Mutational analysis of a nanobody against chloroplast ribosomal protein L9

The target is the chloroplastic 50S ribosomal protein L9 from Pentapetalae.

Target sequence: MHSSFRHMLSMFTFLQVKEEAQQLALIFETVGAFKVKRKGGKGKQIFGSVTAQDLVDIIKAQLQREVDKRVVDLPEIRETGEYIAELKLHPEVTARVKLNVSAN

Starting nanobody, numbered sequentially along the chain: QVQLVESGGGLVQSGDSLRLSCTASGRTSDILLMGWYRQAPGKRRELVADIFDNGKTLYADSVKGRFTISRDNTKDTVYLQMNSLKPEDTAVYYCNAILYGEPVAYWGKGTQVTVSS

In silico complex, binder last:
Amino acid sequence: MHSSFRHMLSMFTFLQVKEEAQQLALIFETVGAFKVKRKGGKGKQIFGSVTAQDLVDIIKAQLQREVDKRVVDLPEIRETGEYIAELKLHPEVTARVKLNVSAN
Amino acid sequence: QVQLVESGGGLVQSGDSLRLSCTASGRTSDILLMGWYRQAPGKRRELVADIFDNGKTLYADSVKGRFTISRDNTKDTVYLQMNSLKPEDTAVYYCNAILYGEPVAYWGKGTQVTVSS
């Protein structure tokens, strides 16, 4: 088994080529905030959370763009509010994705 | 709202060329990018090409060197020039638009391209 070659191929399967990453970052930073609704709880609290997989699913559903959840750096989301996720799309490209979390 | 209308699909032979067109109407001044996706029977819809309002383009690896995306001077119409067509290019081709400030893609109804061997 050529383990170092396989490791290189693995890296490429979930990371995007730099140019593609730059264009995707431009899209995310230009389209504004993704709206996420959760069932409301006490005060500003929400039932459940918003995870990296949830964000990936929203991006695919709304923009038809594929993002690997492993590149997503998302704060813990337990309340309504405005949040920023960071997506490390390429070693030299990090996109900021805005989220607006509100109660149903 | 933006409405997208595709045209130019058809039945062609392997090796032929075909040009698709997509015309946008409505809030066309807000368009960030337009592009083409395709979906073959039993397969997922996949990106073919994008063109941004600044003129930058992106192509799927499977079409690089054969397909060219371009747009007219008004930026309301985009074209997909498809050269050296293969049976594997057979699909419904969908026009797509993404607007500034809206994290939502708009879609046309699609145009069929069939490439016979």
């Amino acid at each position: 088994m050529h383990s170092s070659f396989r490791h290189m191929l693995s890296m490429f399967t979930f990371l995007q080529v730099k140019e593609e990453a730059q264009q995707l970052a431009l899209i995310f930073e230009t389209v504004g905030a993704f709206k996420v609704k959760r069932k409301g709880g006490k005060g500003k609290q929400i039932f459940g959370s918003v995870t990296a997989q949830d964000l990936v699913d929203i991006i695919k559903a709304q923009l038809q763009r594929e993002v690997d959840k492993r590149v997503v750096d998302l704060p813990e989301i337990r309340e309504t509010g405005e949040y920023i996720a960071e997506l490390k799309l390429h070693p030299e490209v990090t996109a900021r994705v805005k989220l607006n979390v509100s109660a149903n | 709202q933006v409405q997208l209308v595709e045209s130019g699909g058809g039945l062609v032979q392997s090796g032929d060329s075909l040009r698709l067109s997509c015309t946008a109407s409505g809030r066309t001044s807000d368009i960030l990018l337009m592009g083409w996706y395709r979906q073959a029977p039993g397969k997922r819809r996949e990106l073919v090409a994008d063109i941004f309002d600044n003129g930058k383009t992106l192509y799927a690896d499977s079409v690089k060197g054969r397909f060219t995306i371009s747009r007219d001077n008004t930026k309301d119409t985009v074209y997909l020039q498809m050269n050296s067509l293969k049976p594997e290019d057979t699909a419904v081709y969908y026009c797509n638009a993404i607007l500034y400030g809206e994290p939502v893609a708009y879609w046309g109804k699609g145009t069929q391209v069939t490439v016979s061997s």

All structures and binding effects described here are computed estimates that await confirmation by experiment.

The binder with D50G and L99N is predicted to underperform the starting sequence. In the starting complex, binder D50 in CDR2 forms a salt bridge with target R65, while binder L99 in CDR3 only grazes target V31. The variant cannot be placed reliably on the target. Loss of the charge pair is a plausible cause, although the two mutations are not separated. The starting nanobody remains the parent sequence.

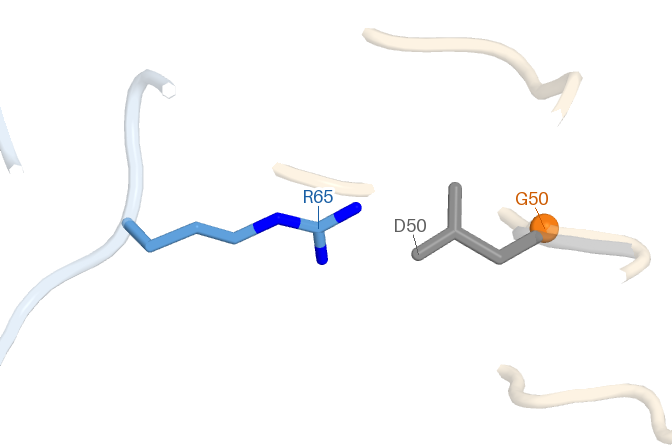
D50G is overlaid on the parent pose near target R65, with the old side chain gray, the new one orange and target residues blue. Here and below, any dashes link polar atoms that lie close in one sampled model; the text follows the consensus of the predictions, so the two can differ.

F52K with A105H probably impairs binding severely. In the parent, binder F52 lies against target helix residues Q23, L26 and I27, and binder A105 hydrogen bonds backbone to backbone with target Q62 while touching L63. No dependable pose emerges for the variant. A charge on a hydrophobic patch and a bulky ring beside a close backbone contact could each be responsible, and neither mutation is kept.

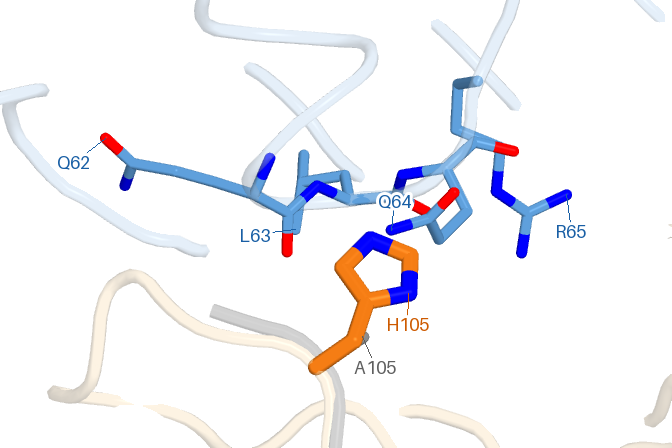
A105H is overlaid on the parent pose beside target Q62, L63, Q64 and R65.

For L58F with Y100K, predicted binding moves upward. The partners are unchanged: binder position 58 in CDR2 still meets target E20 and Q23, and position 100 in CDR3 still meets target T30. The phenyl ring may cover the helix more fully than leucine, but the gain cannot be assigned to either mutation alone. This design becomes the parent sequence.

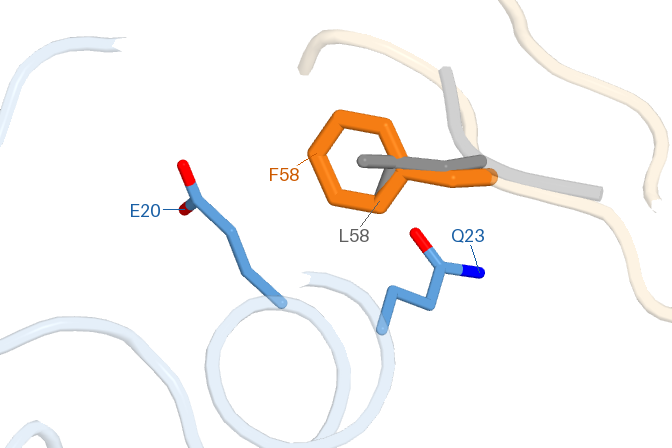
L58F is shown with target E20 and Q23.

K100F alone is expected to weaken the complex. Both side chains rest against target T30, so the contacts do not explain the difference. Added hydrophobic area at this position appears insufficient in the present loop, and the parent keeps its lysine.

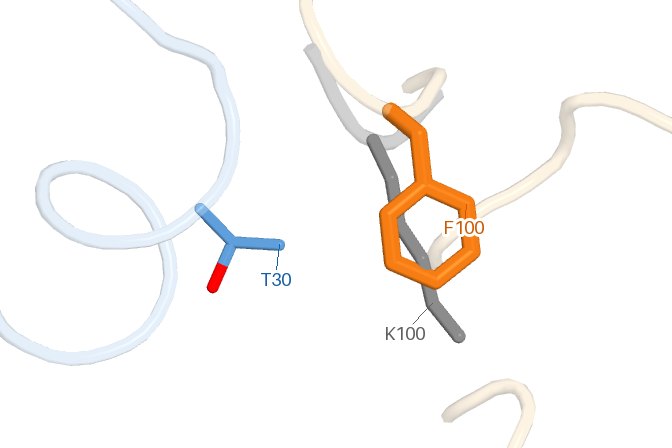
K100F is shown with target T30.

The binder with L33F and P103W is predicted to fall far short of the parent sequence. Binder L33 in CDR1 normally contacts target I27, while binder P103 sits against target V31 and F34 and makes a backbone hydrogen bond to Q62. The variant has no well-defined binding mode. The larger rings may overfill these sites, and removing proline may also loosen CDR3. Both mutations are discarded.

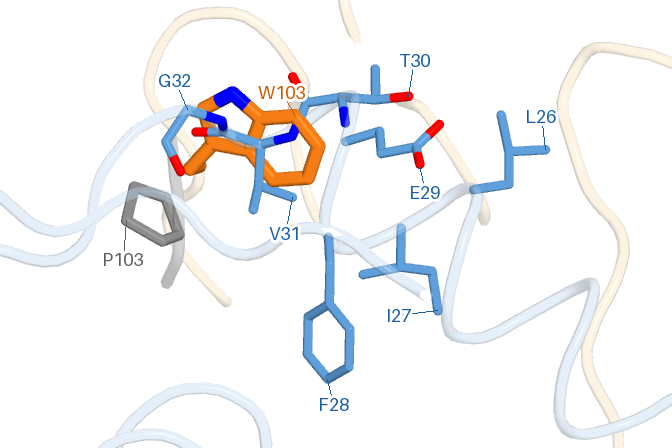
P103W is overlaid on the parent pose alongside target residues L26 through G32.

K100F, G101D and E102P together probably improve binding. Previously, binder G101 and E102 formed backbone hydrogen bonds with target T30 and V31, respectively. Now binder F100 contacts target T30 and pairs its backbone with that of target G32, binder D101 only brushes that glycine, and binder P102 has no persistent partner. Elsewhere, binder F58 reaches target L26, while binder D50 loses its salt bridge to target R65 and binder W107 its packing against target Q64. Because K100F alone was unfavorable, its neighbors appear to reshape the loop in a way that accommodates the ring. All three mutations are carried forward.

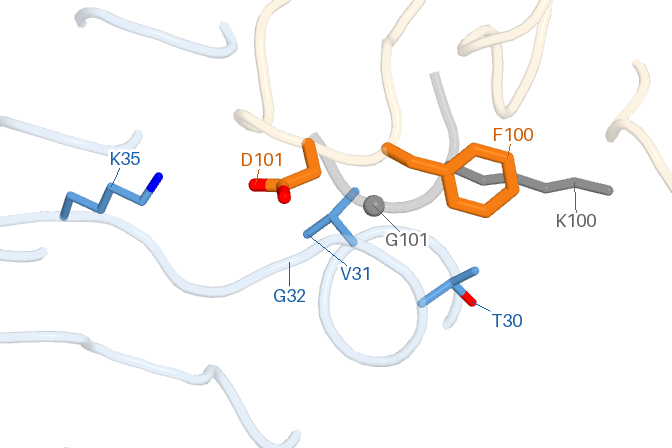
K100F and G101D are shown with target T30, V31, G32 and K35.

With D50K and L99R, computed binding drops sharply. In the current parent, binder D50 touches and hydrogen bonds to target Q23, and binder L99 remains marginal to target V31. The variant finds no convincing pose. Two long, positively charged side chains may be difficult to fit and solvate here, and the parent sequence stands.

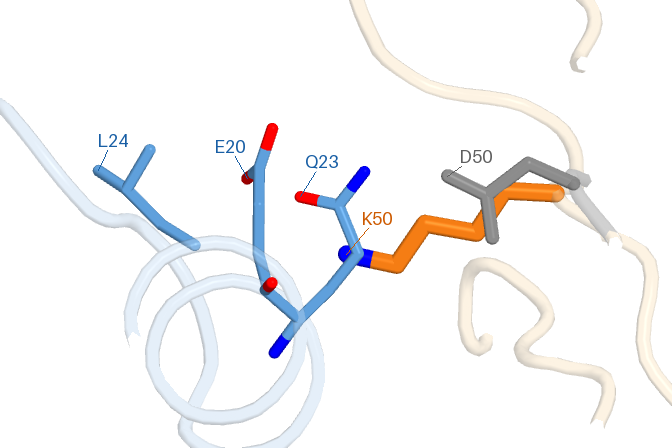
D50K is overlaid on the parent pose near target E20, Q23 and L24.

T28I is expected to strengthen the complex. Neither threonine nor isoleucine at this CDR1 position makes a lasting contact with the target, but binder F100 gains packing against target V31. The benefit therefore seems indirect, perhaps arising from how CDR1 supports the neighboring loops. T28I joins the parent sequence.

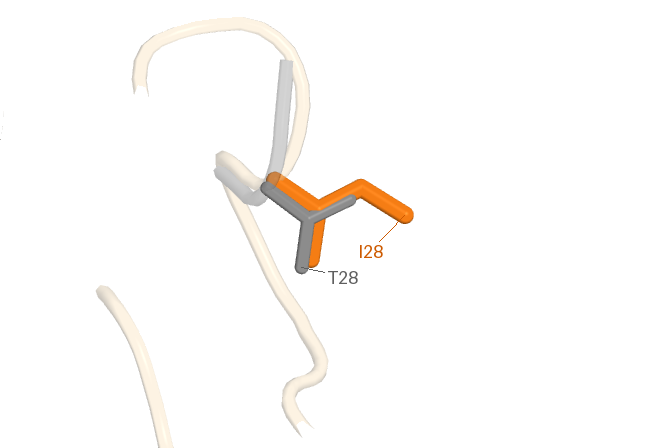
T28I is shown with no target residue close enough to be drawn.

The binder with L99S and A105S is predicted to bind less well than the parent. Like leucine, binder S99 only skims target V31. Binder S105 preserves the contacts with target Q62 and L63 and adds a hydrogen bond to the L63 backbone, while binder D101 gains a salt bridge with target K35. These added contacts do not account for the decline, although the cost of burying a hydroxyl at position 105 might. The pair is not retained.

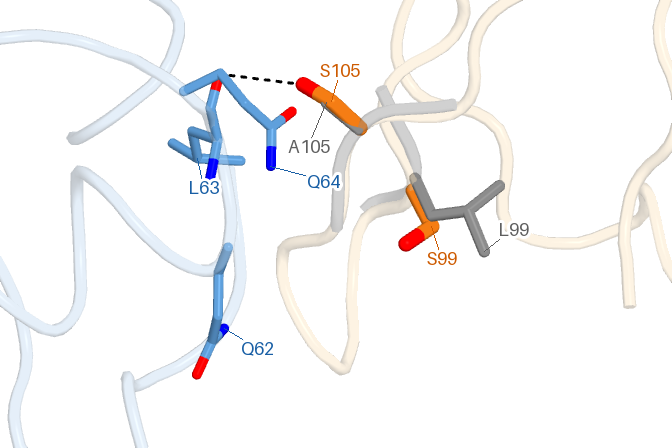
A105S and L99S are shown with target Q62, L63 and Q64.

D50H with F52G probably causes a large loss of binding. The mutations remove the CDR2 carboxylate that bonds to target Q23 and the ring that covers target Q23, L26 and I27, and the resulting placement is uncertain. Glycine likely leaves a gap over the hydrophobic helix face, though the histidine may contribute too. The parent is unchanged.

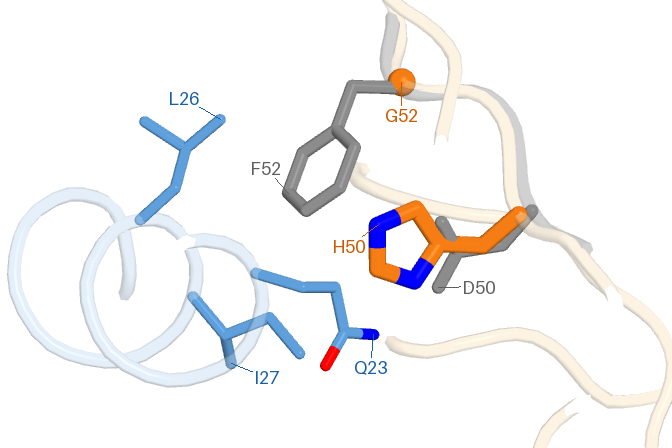
F52G and D50H are overlaid on the parent pose near target Q23, L26 and I27.

For L32V with L99S, predicted binding rises. Binder V32 in CDR1 maintains the contact that leucine made with target T30, and binder S99 stays at the fringe of target V31. The salt bridge between binder D101 and target K35 appears again. Its presence in both L99S designs suggests that serine helps position the adjacent loop, while their opposite outcomes point to a cost from A105S, a benefit from L32V, or both. This design becomes the parent sequence.

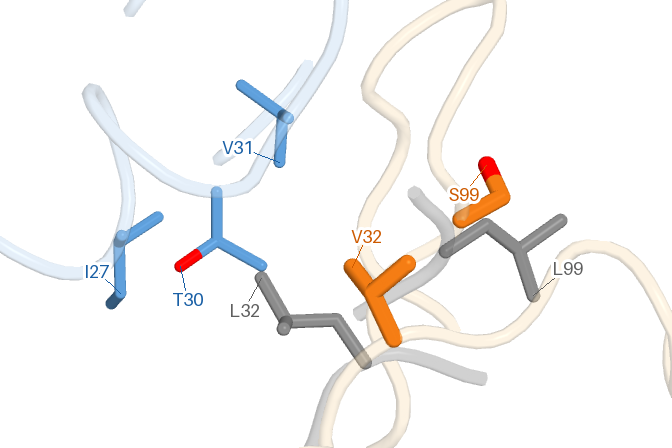
L32V and L99S are shown with target I27, T30 and V31.

V32N, D50N and A105P are expected to weaken the complex greatly. The replaced binder residues contact target T30, Q23 and the Q62–L63 segment, respectively, and the variant yields no trustworthy pose. Proline lacks an amide hydrogen and restricts the backbone, so it may disrupt pairing with target Q62. The asparagines also remove a hydrophobic side chain and a charge, leaving the cause unresolved. None is kept.

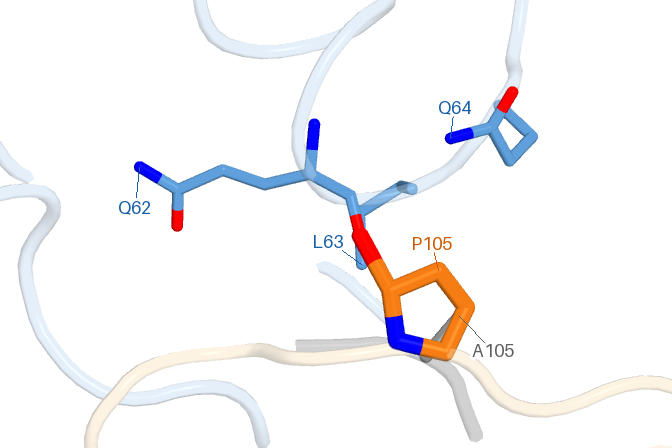
A105P is shown with target Q62, L63 and Q64.

The binder with V32N, F58H and D101Y is predicted to underperform the parent by a wide margin. It adopts a different pose, in which binder N32 no longer holds target T30. Binder position 58 moves from target Q22, Q23 and L26 to R65, and binder position 101 exchanges its salt bridge with target K35 for packing against L26. Altering several anchors at once apparently undermines the earlier orientation, and the design is set aside.

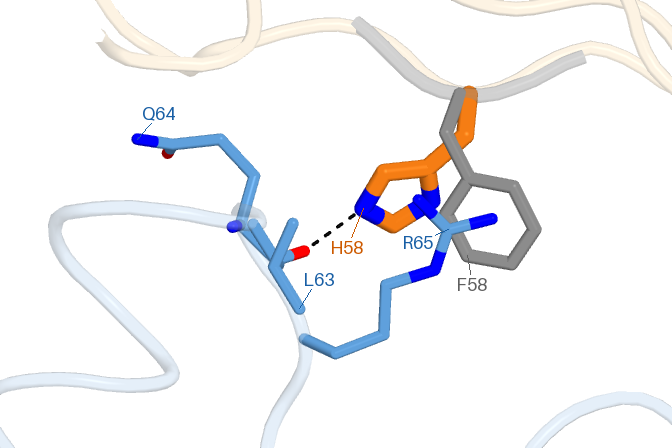
F58H is shown near target L63, Q64 and R65, with the parent binder overlaid on the new pose.

With F58I and D101T, computed binding stays about level. Binder I58 touches only target Q23, where phenylalanine also reached Q22 and L26, and binder T101 replaces the salt bridge with glancing contacts to target A33 and K35. Binder K64 also loses a salt bridge with target E19, and binder I98 loses contact with target L63. The contacts do not explain this tolerance, but exposed salt bridges often contribute little net energy. The parent sequence is retained.

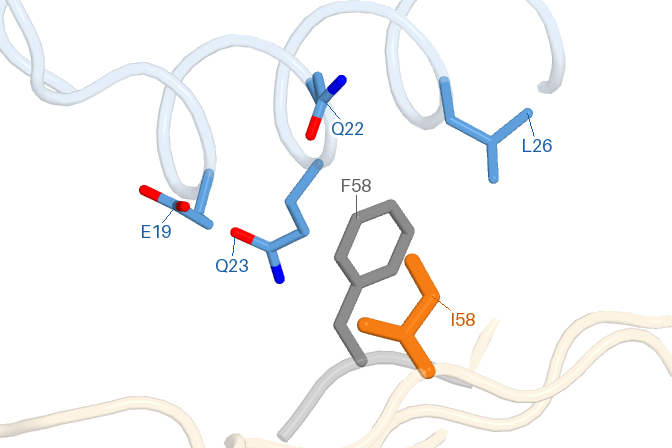
F58I is shown with target E19, Q22, Q23 and L26.

For F58S with I98N, predicted binding falls steeply. In the parent, binder F58 covers target Q22, Q23 and L26, and binder I98 in CDR3 spans target I27 and L63. With polar residues at both sites, no reliable complex is obtained. Given the tolerance of the design containing F58I, the loss of hydrophobic character seems a likelier cause than the loss of the ring itself. Neither mutation is adopted.

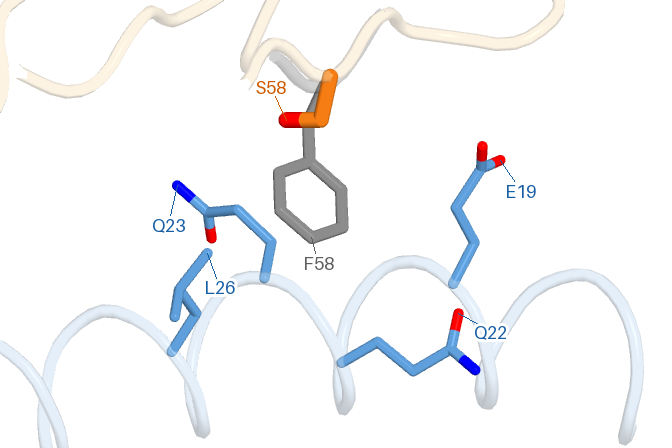
F58S is overlaid on the parent pose near target E19, Q22, Q23 and L26.

F100L with A105N is expected to destabilize the complex substantially. The pose shifts, and binder L100 keeps target V31 but loses both packing and backbone pairing with G32. Binder N105 gives up the backbone bond to target Q62, instead bonding to the L63 backbone and touching Q64. The salt bridges to target E19 and K35 disappear, as does the contact between binder I98 and target I27. New contacts from binder V32, D61 and P103 evidently fail to compensate, suggesting that the backbone pairings help keep CDR3 in register. The parent stands.

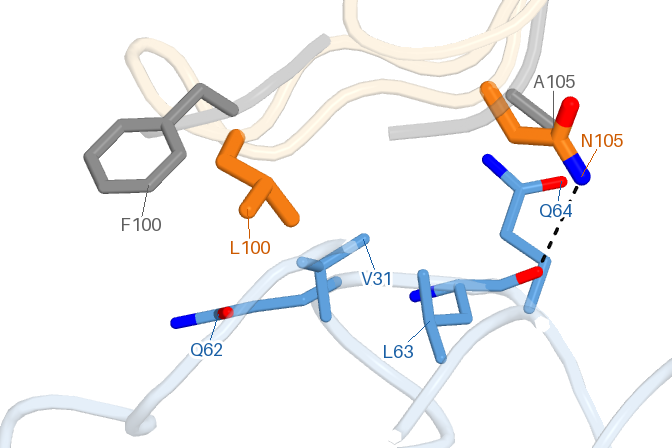
F100L and A105N are shown near target V31, Q62, L63 and Q64, with the parent binder overlaid on the new pose.

The binder with S99I is predicted to bind more weakly than the parent. Either residue scarcely reaches target V31, so direct contacts offer no explanation. This single mutation does show a preference for serine over isoleucine, possibly because a branched hydrophobic side chain suits the loop conformation less well. Serine is kept.

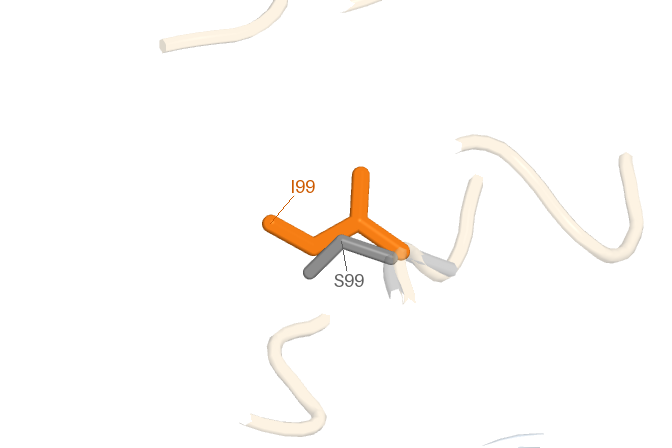
S99I is shown with no target residue near enough to be drawn.

F58E with S99K probably impairs binding to a large degree. The variant has no credible pose to compare with the parent's, where binder F58 lies along target Q22, Q23 and L26 and binder S99 grazes target V31. Glutamate would bring a negative charge near hydrophobic L26 and acidic E19 of the target, while lysine may disturb CDR3. Neither mutation is carried forward.

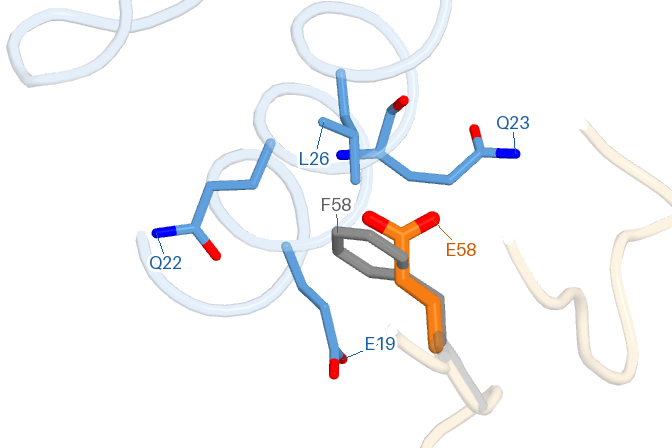
F58E is overlaid on the parent pose near target E19, Q22, Q23 and L26.

The best design overall carries T28I, L32V, L58F, L99S, Y100F, G101D and E102P. It is predicted to bind far better than the starting nanobody, and its interface is modelled with confidence.

Final sequence: QVQLVESGGGLVQSGDSLRLSCTASGRISDIVLMGWYRQAPGKRRELVADIFDNGKTFYADSVKGRFTISRDNTKDTVYLQMNSLKPEDTAVYYCNAISFDPPVAYWGKGTQVTVSS

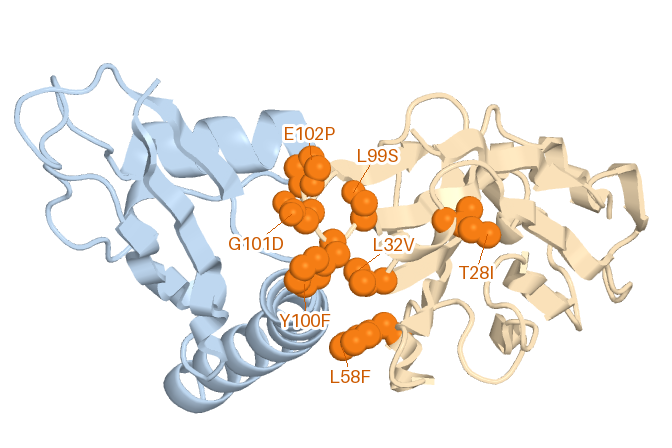
The whole final complex is shown with the target pale blue, the binder pale orange and the side chains that differ from the start as orange spheres.

The predictions favor a binder that covers target L26, I27, T30, V31 and L63 with closely fitting hydrophobic side chains. Binder F52 and F58 lie along the target helix, supported by aliphatic residues at binder positions 32, 33 and 98, and isoleucine appears tolerable at 58. Around this core, binder D50, Y37 and W107 hydrogen bond to target Q23, R65 and Q64, respectively. The salt bridges from binder K64 and D101 to target E19 and K35 seem more dispensable.

In CDR3, the predictions favor preserving backbone geometry. Binder F100 pairs with target G32 in the loop containing D101 and P102, binder P103 fits against target V31, A33 and F34, and the small binder A105 pairs with target Q62. Binder I28 and S99 are preferred to the alternatives compared singly, despite little or no target contact.

The changes to avoid are polar or charged residues at binder positions 32, 52, 58 and 98, glycine at 52, large rings at 33 and 103, and replacement of D50 or A105. These cautions come from combined mutations, so the predicted cost of each individual change remains an inference.